Client: A lone phenylalanine stands out among the aliphatic and polar side chains of this helical site. The target is an MIT domain-containing protein from a Lokiarchaeota archaeon, with this sequence: MQAQSDQKLRAPTHLGLLLKEAGSIALQAVNLDKENHPASTIPLYLHAAHLILESTILLTNGQGRFDFVKKAEEYLHRAKALIAQEITRNAEDNRKVTQIVDMSR

The starting design is a 91-residue minibinder: MSEELLDEFEKLLKLEDDELDELIDFLLRRGPKNRPGYRKVIRAIFKKLKAAAGLNLERLLRLVDLLMKIVRRLRRFFEEEDFEDAWEELQ

A model of the two together, with the target as the first chain:
């Protein structure tokens, strides 16, 4: 429990909680992305996008909703790129296995 | 025939842009003021994505492409809504 005199923030709104969670998930996604963990990264970007899109109905103005949808699109775009990379990587791994089998005859 | 059955899962993915625009317009004409409908659509889409993520990366990729088409149209819709809100405040 923190002292009351140092707590300038009040309990956040439901919107504030969703946005803090979305930001935390997005940060986790970025960190795993940097560490080259695509299988773990992809669902985090999708989850962050989901939370952002659900948050749009809680906003009272169109600029906020536009900005949130734009941010969600950014996360989806990165998830798409990672999914495509995984598909390509799996195809390359299958070719390498086939080459090894052929060479070991 | 078996080709027609395989395409049934992809009918939504194969909507032409004008058909998708009409679907999005229908959902969102009431959507900025119809929050339960918007929430239902968003949750249904992500439920499908979550299911696909456990099964098949190629299917997941196609569903994310569809979602991005929907999201781009949502972005346009909310951009138009922002202009209308600003106009109402000036009155």
């Amino acid at each position: 429990m923190q002292a009351q005199s140092d707590q300038k923030l009040r309990a956040p709104t439901h919107l504030g909680l969703l946005l803090k969670e979305a930001g935390s998930i997005a940060l986790q996604a970025v960190n795993l992305d940097k560490e080259n963990h695509p299988a773990s990264t992809i669902p985090l970007y999708l989850h962050a996008a989901h939370l952002i899109l659900e948050s749009t109905i809680l906003l009272t103005n169109g600029q906020g909703r536009f900005d949130f949808v734009k941010k969600a699109e950014e996360y989806l775009h990165r998830a798409k790129a990672l999914i495509a990379q995984e598909i390509t990587r799996n195809a390359e791994d299958n070719r390498k296995v086939t080459q090894i089998v052929d060479m070991s005859r | 025939m078996s080709e027609e059955l395989l395409d049934e899962f992809e009918k939504l993915l194969k909507l032409e842009d004008d058909e998708l625009d009409e679907l999005i317009d229908f959902l969102l004409r009431r959507g900025p003021k119809n929050r339960p409908g918007y929430r239902k659509v968003i949750r249904a889409i992500f439920k499908k994505l979550k299911a696909a993520a456990g099964l098949n990366l190629e299917r997941l990729l196609r569903l994310v492409d569809l979602l991005m088409k929907i999201v781009r149209r949502l972005r346009r819709f909310f951009e138009e809504e922002d202009f209308e809100d600003a106009w109402e405040e000036l009155q």

How do they meet?

Consultant: Binder helix 4 lies against target H50, L53 and I57, while helix 5 runs from target I87 to that phenylalanine, F66. Every structure and binding effect here is computed, not measured. Each variant carries substitutions in the binder and is compared with the baseline, the best design so far.

Client: How is the favourability of binding affected by R35->G, E58->D and E81->K?

Consultant: It is predicted to be essentially unaffected, so the baseline stays. Glycine gives up packing and a backbone hydrogen bond at target I57, aspartate only grazes target I87, and lysine loses the salt bridge to target R65. Removing binder R35 from beside that positive charge may compensate.

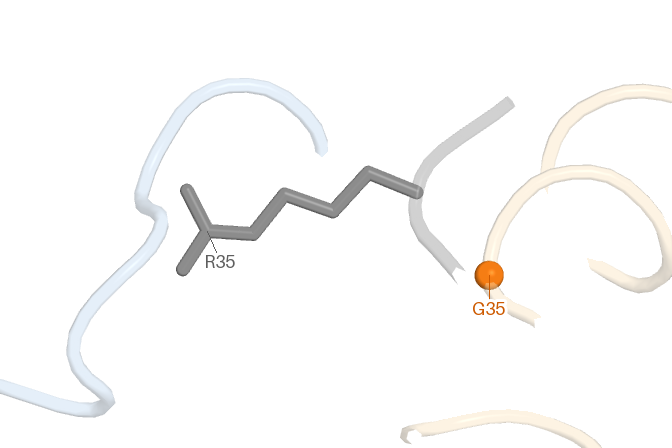
R35->G, with the old binder laid onto the new pose: old side chain gray, new orange, and no target residue (blue in other close-ups) near enough to draw. These views use one predicted model apiece and draw its polar contacts as dashes; the text goes by what most predictions agree on, which may be fewer bonds.

Client: Is the Y38->Q, F46->E, L57->H variant worse at binding than the baseline?

Consultant: Yes, it is predicted to be worse. Glutamate replaces a ring lying on target A49, H50 and L53 and brings like charge near target E54, probably an unfavourable exchange. Histidine loses target I83, and glutamine leaves target L53 and I57 to hydrogen-bond with R65.

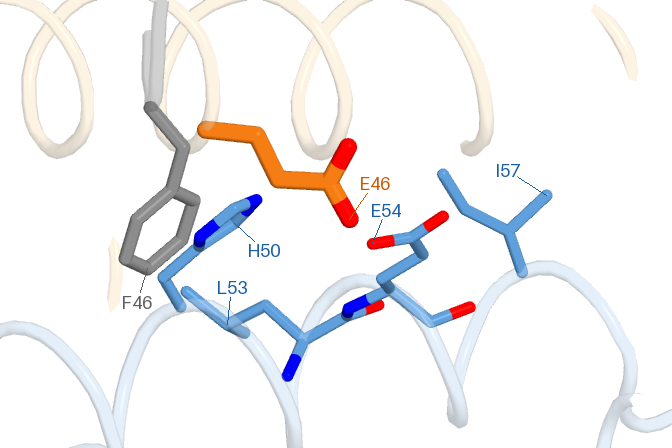
F46->E with target H50, L53, E54 and I57, the old binder laid onto the new pose.

Client: Are R39->W, L67->W and E81->W predicted to strengthen or weaken binding?

Consultant: Predicted to weaken it. Binder W39 spreads from target I57 to L53 and T56, and binder W67 from target L76 to L46, H50 and L53. Their bulk may crowd binder F46, which loses target A49 and L53. The salt bridge to target R65 also goes.

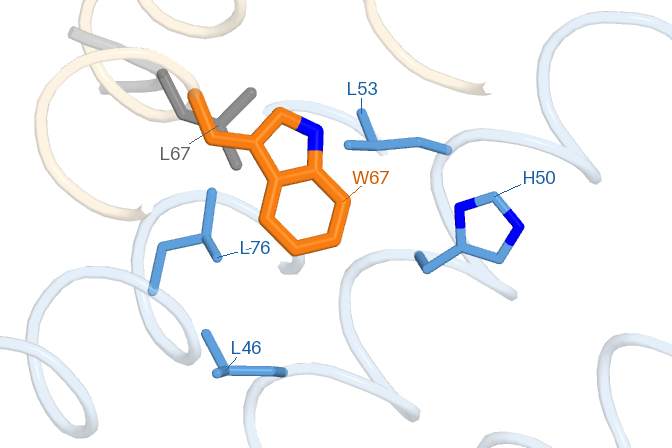
L67->W with target L46, H50, L53 and L76.

Client: Which binds more tightly, the baseline or the L61->V, L74->V, D82->T variant?

Consultant: Neither; they look equivalent in the predictions. Binder V61 keeps target K80 and I83 but loses I87, while binder V74 still reaches target V69. Threonine drops the backbone hydrogen bond to target Q63, suggesting that bond is dispensable.

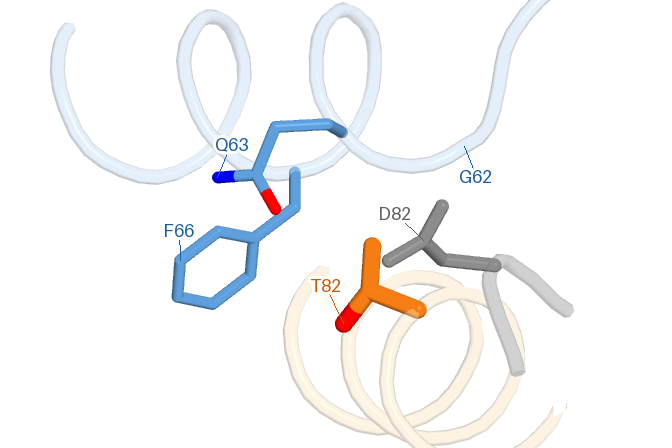
D82->T with target G62, Q63 and F66.

Client: Would Y38->N, L67->K and L74->I be expected to raise or lower binding?

Consultant: Lower it, most likely, and greatly. The original side chains cover target I57, L76 and V69 respectively, but the variant cannot be placed reliably. Burying lysine's charge against target L76 is one possible cause.

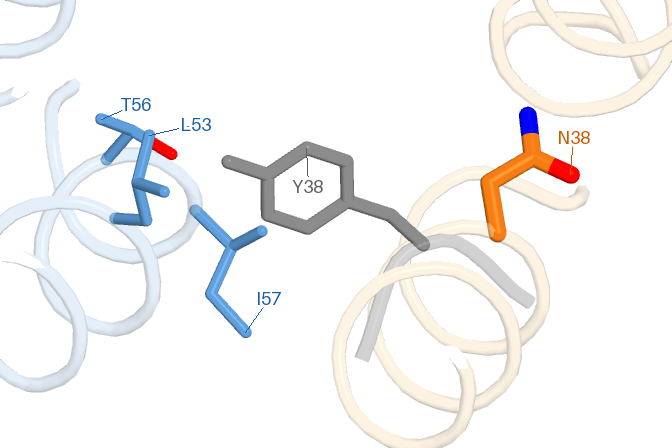
Y38->N with target L53, T56 and I57, the variant laid onto the earlier design's pose.

Client: True or false: Y38->R, F46->Y and E81->Y change binding very little.

Consultant: True, as modelled. Binder Y46 keeps a ring on target H50, trading A49 and L53 for H47. Binder R38 and Y81 only brush target I57 and R65 respectively, so neither the old tyrosine's packing nor the glutamate's salt bridge seems essential.

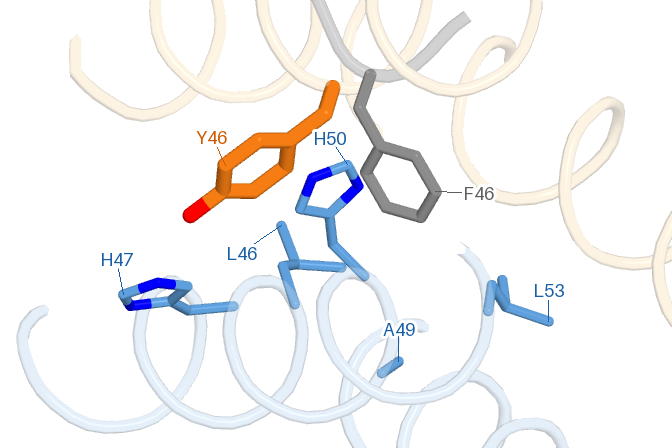
F46->Y with target L46, H47, A49, H50 and L53.

Client: What happens to binding with I42->L, L60->F and L67->M?

Consultant: Its predicted favourability falls sharply. The original residues rest on target L53, I83 and L76 respectively, and no dependable arrangement emerges for their replacements. All remain hydrophobic, so shape may matter, but contacts cannot settle the cause.

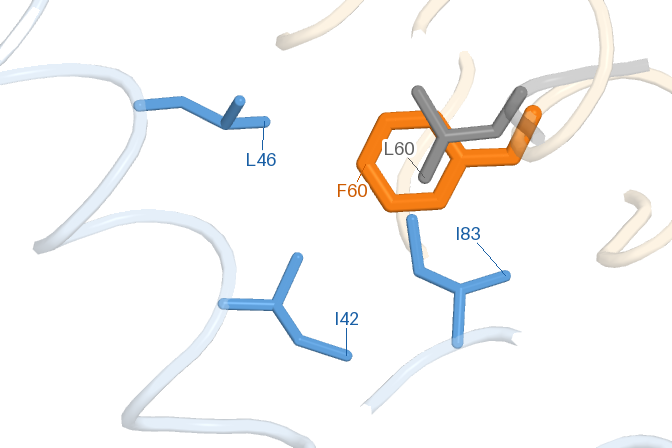
L60->F with target I42, L46 and I83.

Client: Does the Y38->G, R75->Y, F78->Y variant bind worse than the baseline?

Consultant: Yes, far worse by prediction. Binder Y75 stays on target F66 but loses K70 and the salt bridge to E73. Glycine abandons target L53 and I57. Binder Y78 keeps the phenylalanine's partners, which makes the other substitutions likelier causes.

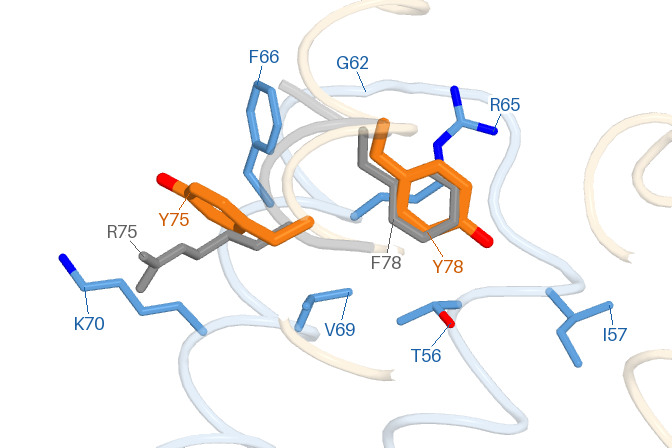
F78->Y and R75->Y with target residues including R65, F66, V69 and K70.

Client: Should R35->E, R39->A and V64->I strengthen or weaken binding?

Consultant: Neither; predicted binding stays about the same. Glutamate lets go of target I57, while alanine still touches it, and isoleucine shifts from target K80 to L46. Neither arginine appears necessary.

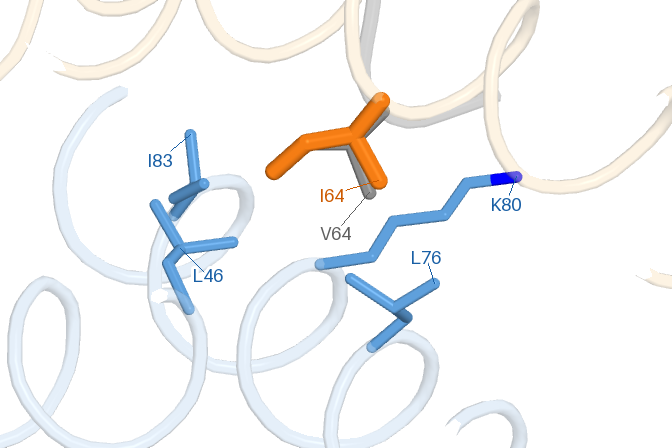
V64->I with target L46, L76, K80 and I83.

Client: Compare the Y38->N, I42->R, F78->V variant with the baseline: which binds more tightly?

Consultant: The baseline, by a wide predicted margin. The variant has no trustworthy placement, so its contacts are unknown. Plausibly, arginine suits target L53 poorly compared with isoleucine, and valine is too small to replace a ring spanning target R65, F66 and V69.

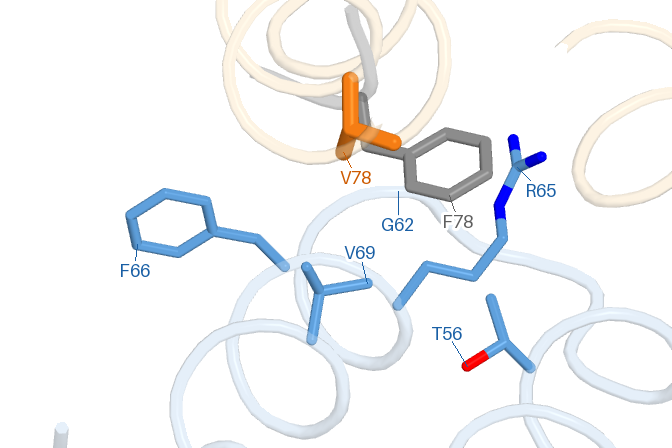
F78->V with target T56, G62, R65, F66 and V69.

Client: Would E19->V, F26->V and M68->L raise or lower binding?

Consultant: They are expected to raise it, and all three enter the baseline. Leucine keeps methionine's contacts with target L76 and H77 and exchanges K80 for E73. Its branched, less flexible side chain may fit better there. Binder positions 19 and 26, in helix 3, have no persistent target contact before or after, but could act through the fold, so the credit cannot be assigned.

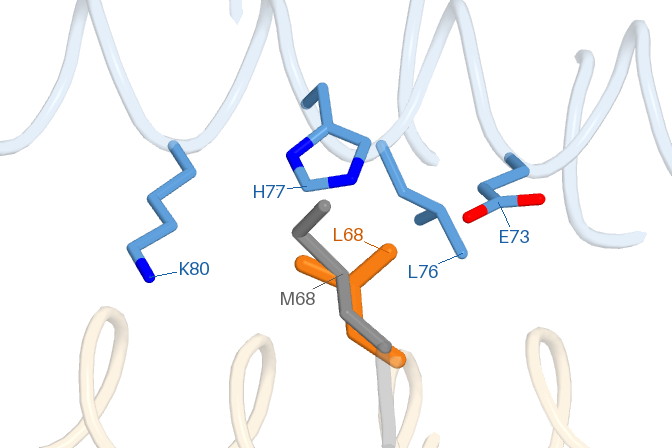
M68->L with target E73, L76, H77 and K80.

Client: True or false: against this new baseline, F46->Q, L49->I and L57->W make little difference.

Consultant: False; predicted binding deteriorates. Isoleucine settles on target L46 and H50, and tryptophan adds target A39 and I42 to leucine's partners. Glutamine, however, keeps only target H50, and losing the ring's cover of A49 and L53 may outweigh those gains.

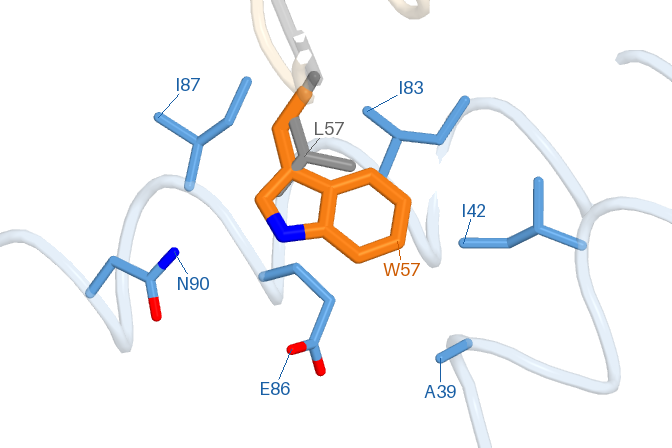
L57->W with target A39, I42, I83, E86, I87 and N90.

Client: How do R35->Y, L74->A and R75->Q affect the favourability of binding?

Consultant: It goes down in the predictions. Glutamine loses target K70 and replaces the salt bridge to E73 with a hydrogen bond, probably a poorer match for that charge. Tyrosine gains packing on target I57 and R65, while alanine, like the leucine before it, hardly meets target V69.

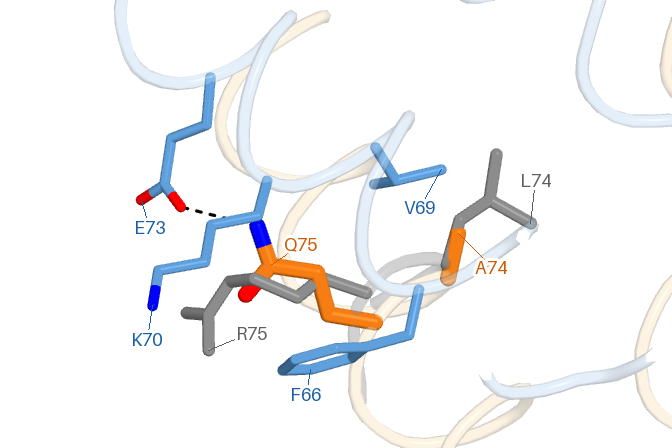
R75->Q and L74->A with target F66, V69, K70 and E73.

Client: Is the R39->L, F46->V, L68->A variant a poorer binder than the baseline?

Consultant: Yes, poorer as computed. Leucine sits more fully on target I57 than arginine does, but valine loses target A49 and L53, and alanine loses target E73 and H77. The smaller side chains probably leave the interface underfilled.

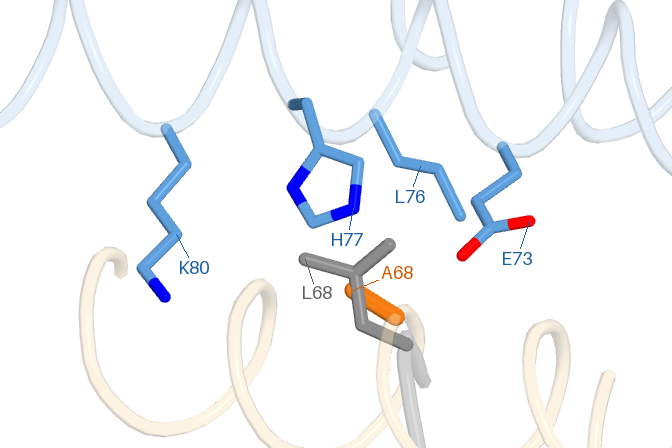
L68->A with target E73, L76, H77 and K80.

Client: Do R39->Y, D65->E and D85->E strengthen or weaken binding?

Consultant: They are predicted to strengthen it, and all three are carried forward. Where arginine only skims the surface, tyrosine lies on target I57 and hydrogen-bonds to T56, a plausible match for adjacent nonpolar and polar groups. Binder E65 stays against target K80 without the former salt bridge, and binder E85 just reaches target G62. Tyrosine is an appealing explanation, but no variant isolates it.

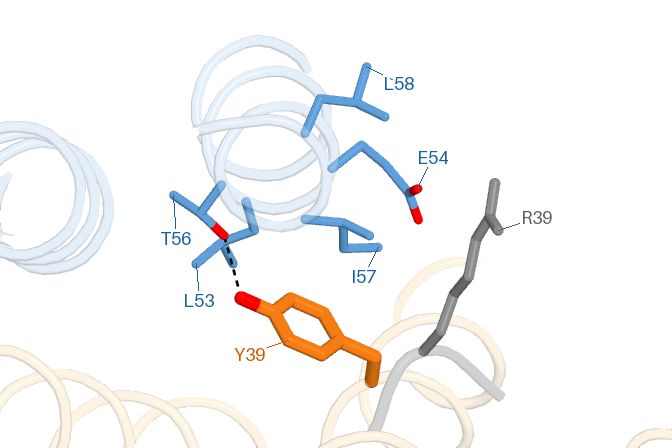
R39->Y with target L53, E54, T56, I57 and L58.

Client: Which binds more tightly, that baseline or the L67->Y, L74->Y, R75->K variant?

Consultant: The baseline is predicted to, by far. Lysine keeps the salt bridge to target E73 but loses K70, and binder position 74 remains marginal. Binder Y67 adds target L53 and a hydrogen bond to H50, yet may disturb helix 4: binder Y39 loses its bond to target T56, and binder F46 loses target A49.

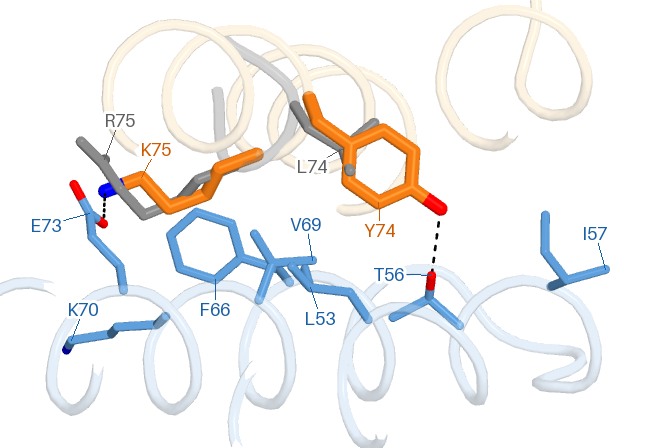
R75->K and L74->Y with target residues including T56, F66, V69, K70 and E73.

Client: Would you expect R35->N, L57->V and L74->F to raise or lower binding?

Consultant: The prediction is lower. Valine retains target I87 but falls short of I83 and E86, which may explain the decline. Asparagine removes a like charge near target R65 without making a lasting contact, and phenylalanine, like leucine, only grazes target V69.

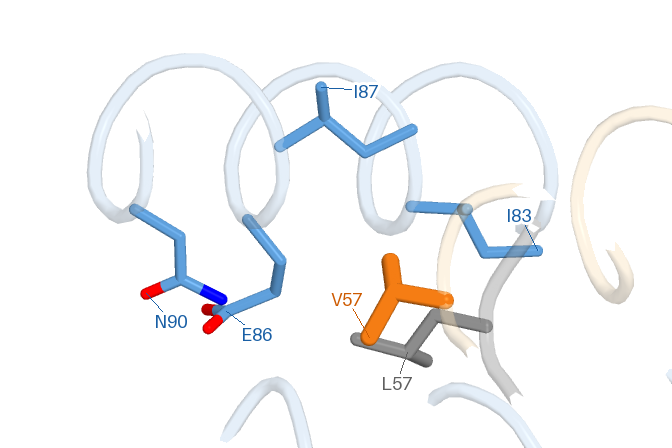
L57->V with target I83, E86, I87 and N90.

Client: True or false: R43->E, E58->G and E79->Y leave binding much as it is.

Consultant: True, by prediction. Glutamate turns a salt bridge with target E54 into a like-charge pairing, perhaps offset by its new hydrogen bond to target H50. Glycine nearly loses target I87, and tyrosine takes over glutamate's place on target F66.

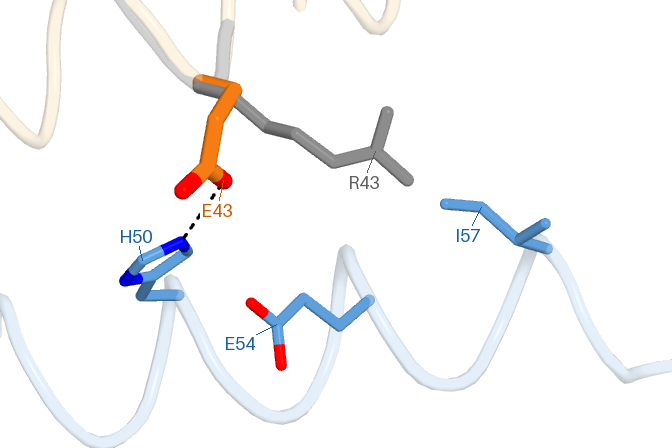
R43->E with target H50, E54 and I57.

Client: How does binding respond to L74->M, F78->Y and E85->P?

Consultant: Its computed favourability is about the same, so the baseline stands. Methionine makes fuller contact with target V69, and proline gives up a faint touch on target G62. Tyrosine preserves the ring's contacts with target R65, F66 and V69, suggesting room for a hydroxyl.

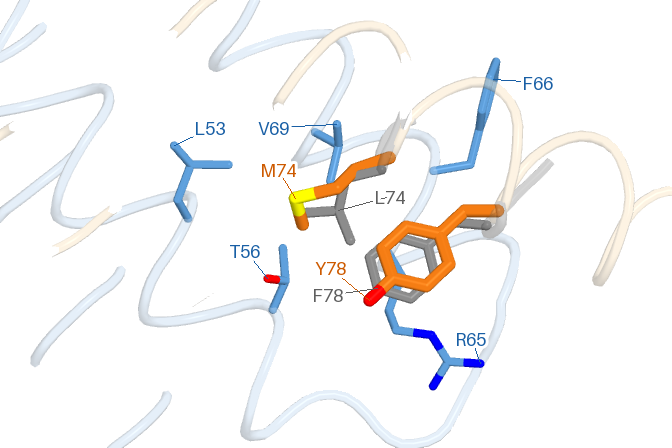
F78->Y and L74->M with target L53, T56, R65, F66 and V69.

Client: Which design is best overall?

Consultant: The one carrying E19->V, F26->V and M68->L together with R39->Y, D65->E and D85->E. It is predicted to bind far better than the start, with a confidently modelled interface. Its sequence is: MSEELLDEFEKLLKLEDDVLDELIDVLLRRGPKNRPGYYKVIRAIFKKLKAAAGLNLERLLRLVELLLKIVRRLRRFFEEEDFEEAWEELQ

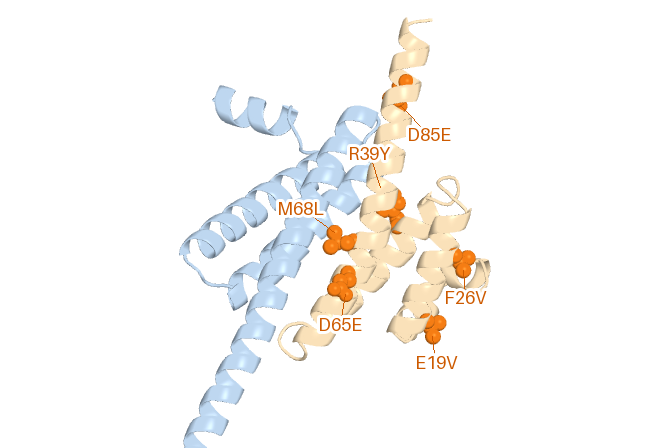
The whole final complex, target pale blue and binder pale orange, with side chains that differ from the start as orange spheres.

Client: What does this target want from a binder?

Consultant: The predictions favour a closely fitted hydrophobic strip with polar partners alongside, though grouped substitutions make each preference an inference. On binder helix 5, they favour leucine at 57 against target I83 and I87, at 67 against target L76, and at 68 against target L76 and H77. Arginine suits binder position 75, where it both pairs with target E73 and lies along F66 and K70. Binder position 78 takes phenylalanine or tyrosine over target R65, F66 and V69.

On binder helix 4, they favour an aromatic ring at 46 against target H50, and tyrosine at 39 beside target T56 and I57. Binder I42 is safest kept, since both variants replacing it fare far worse. Binder positions 35, 43, 58, 79, 81, 82 and 85 look more forgiving.

The predictions argue against small or polar nonaromatic residues at binder position 46, alanine at 68, and the replacements tried for binder L57, L67 and R75, even conservative ones. Extra bulk at 57 or 67 adds contacts, yet those variants are predicted to bind worse, so fit appears to matter more than reach.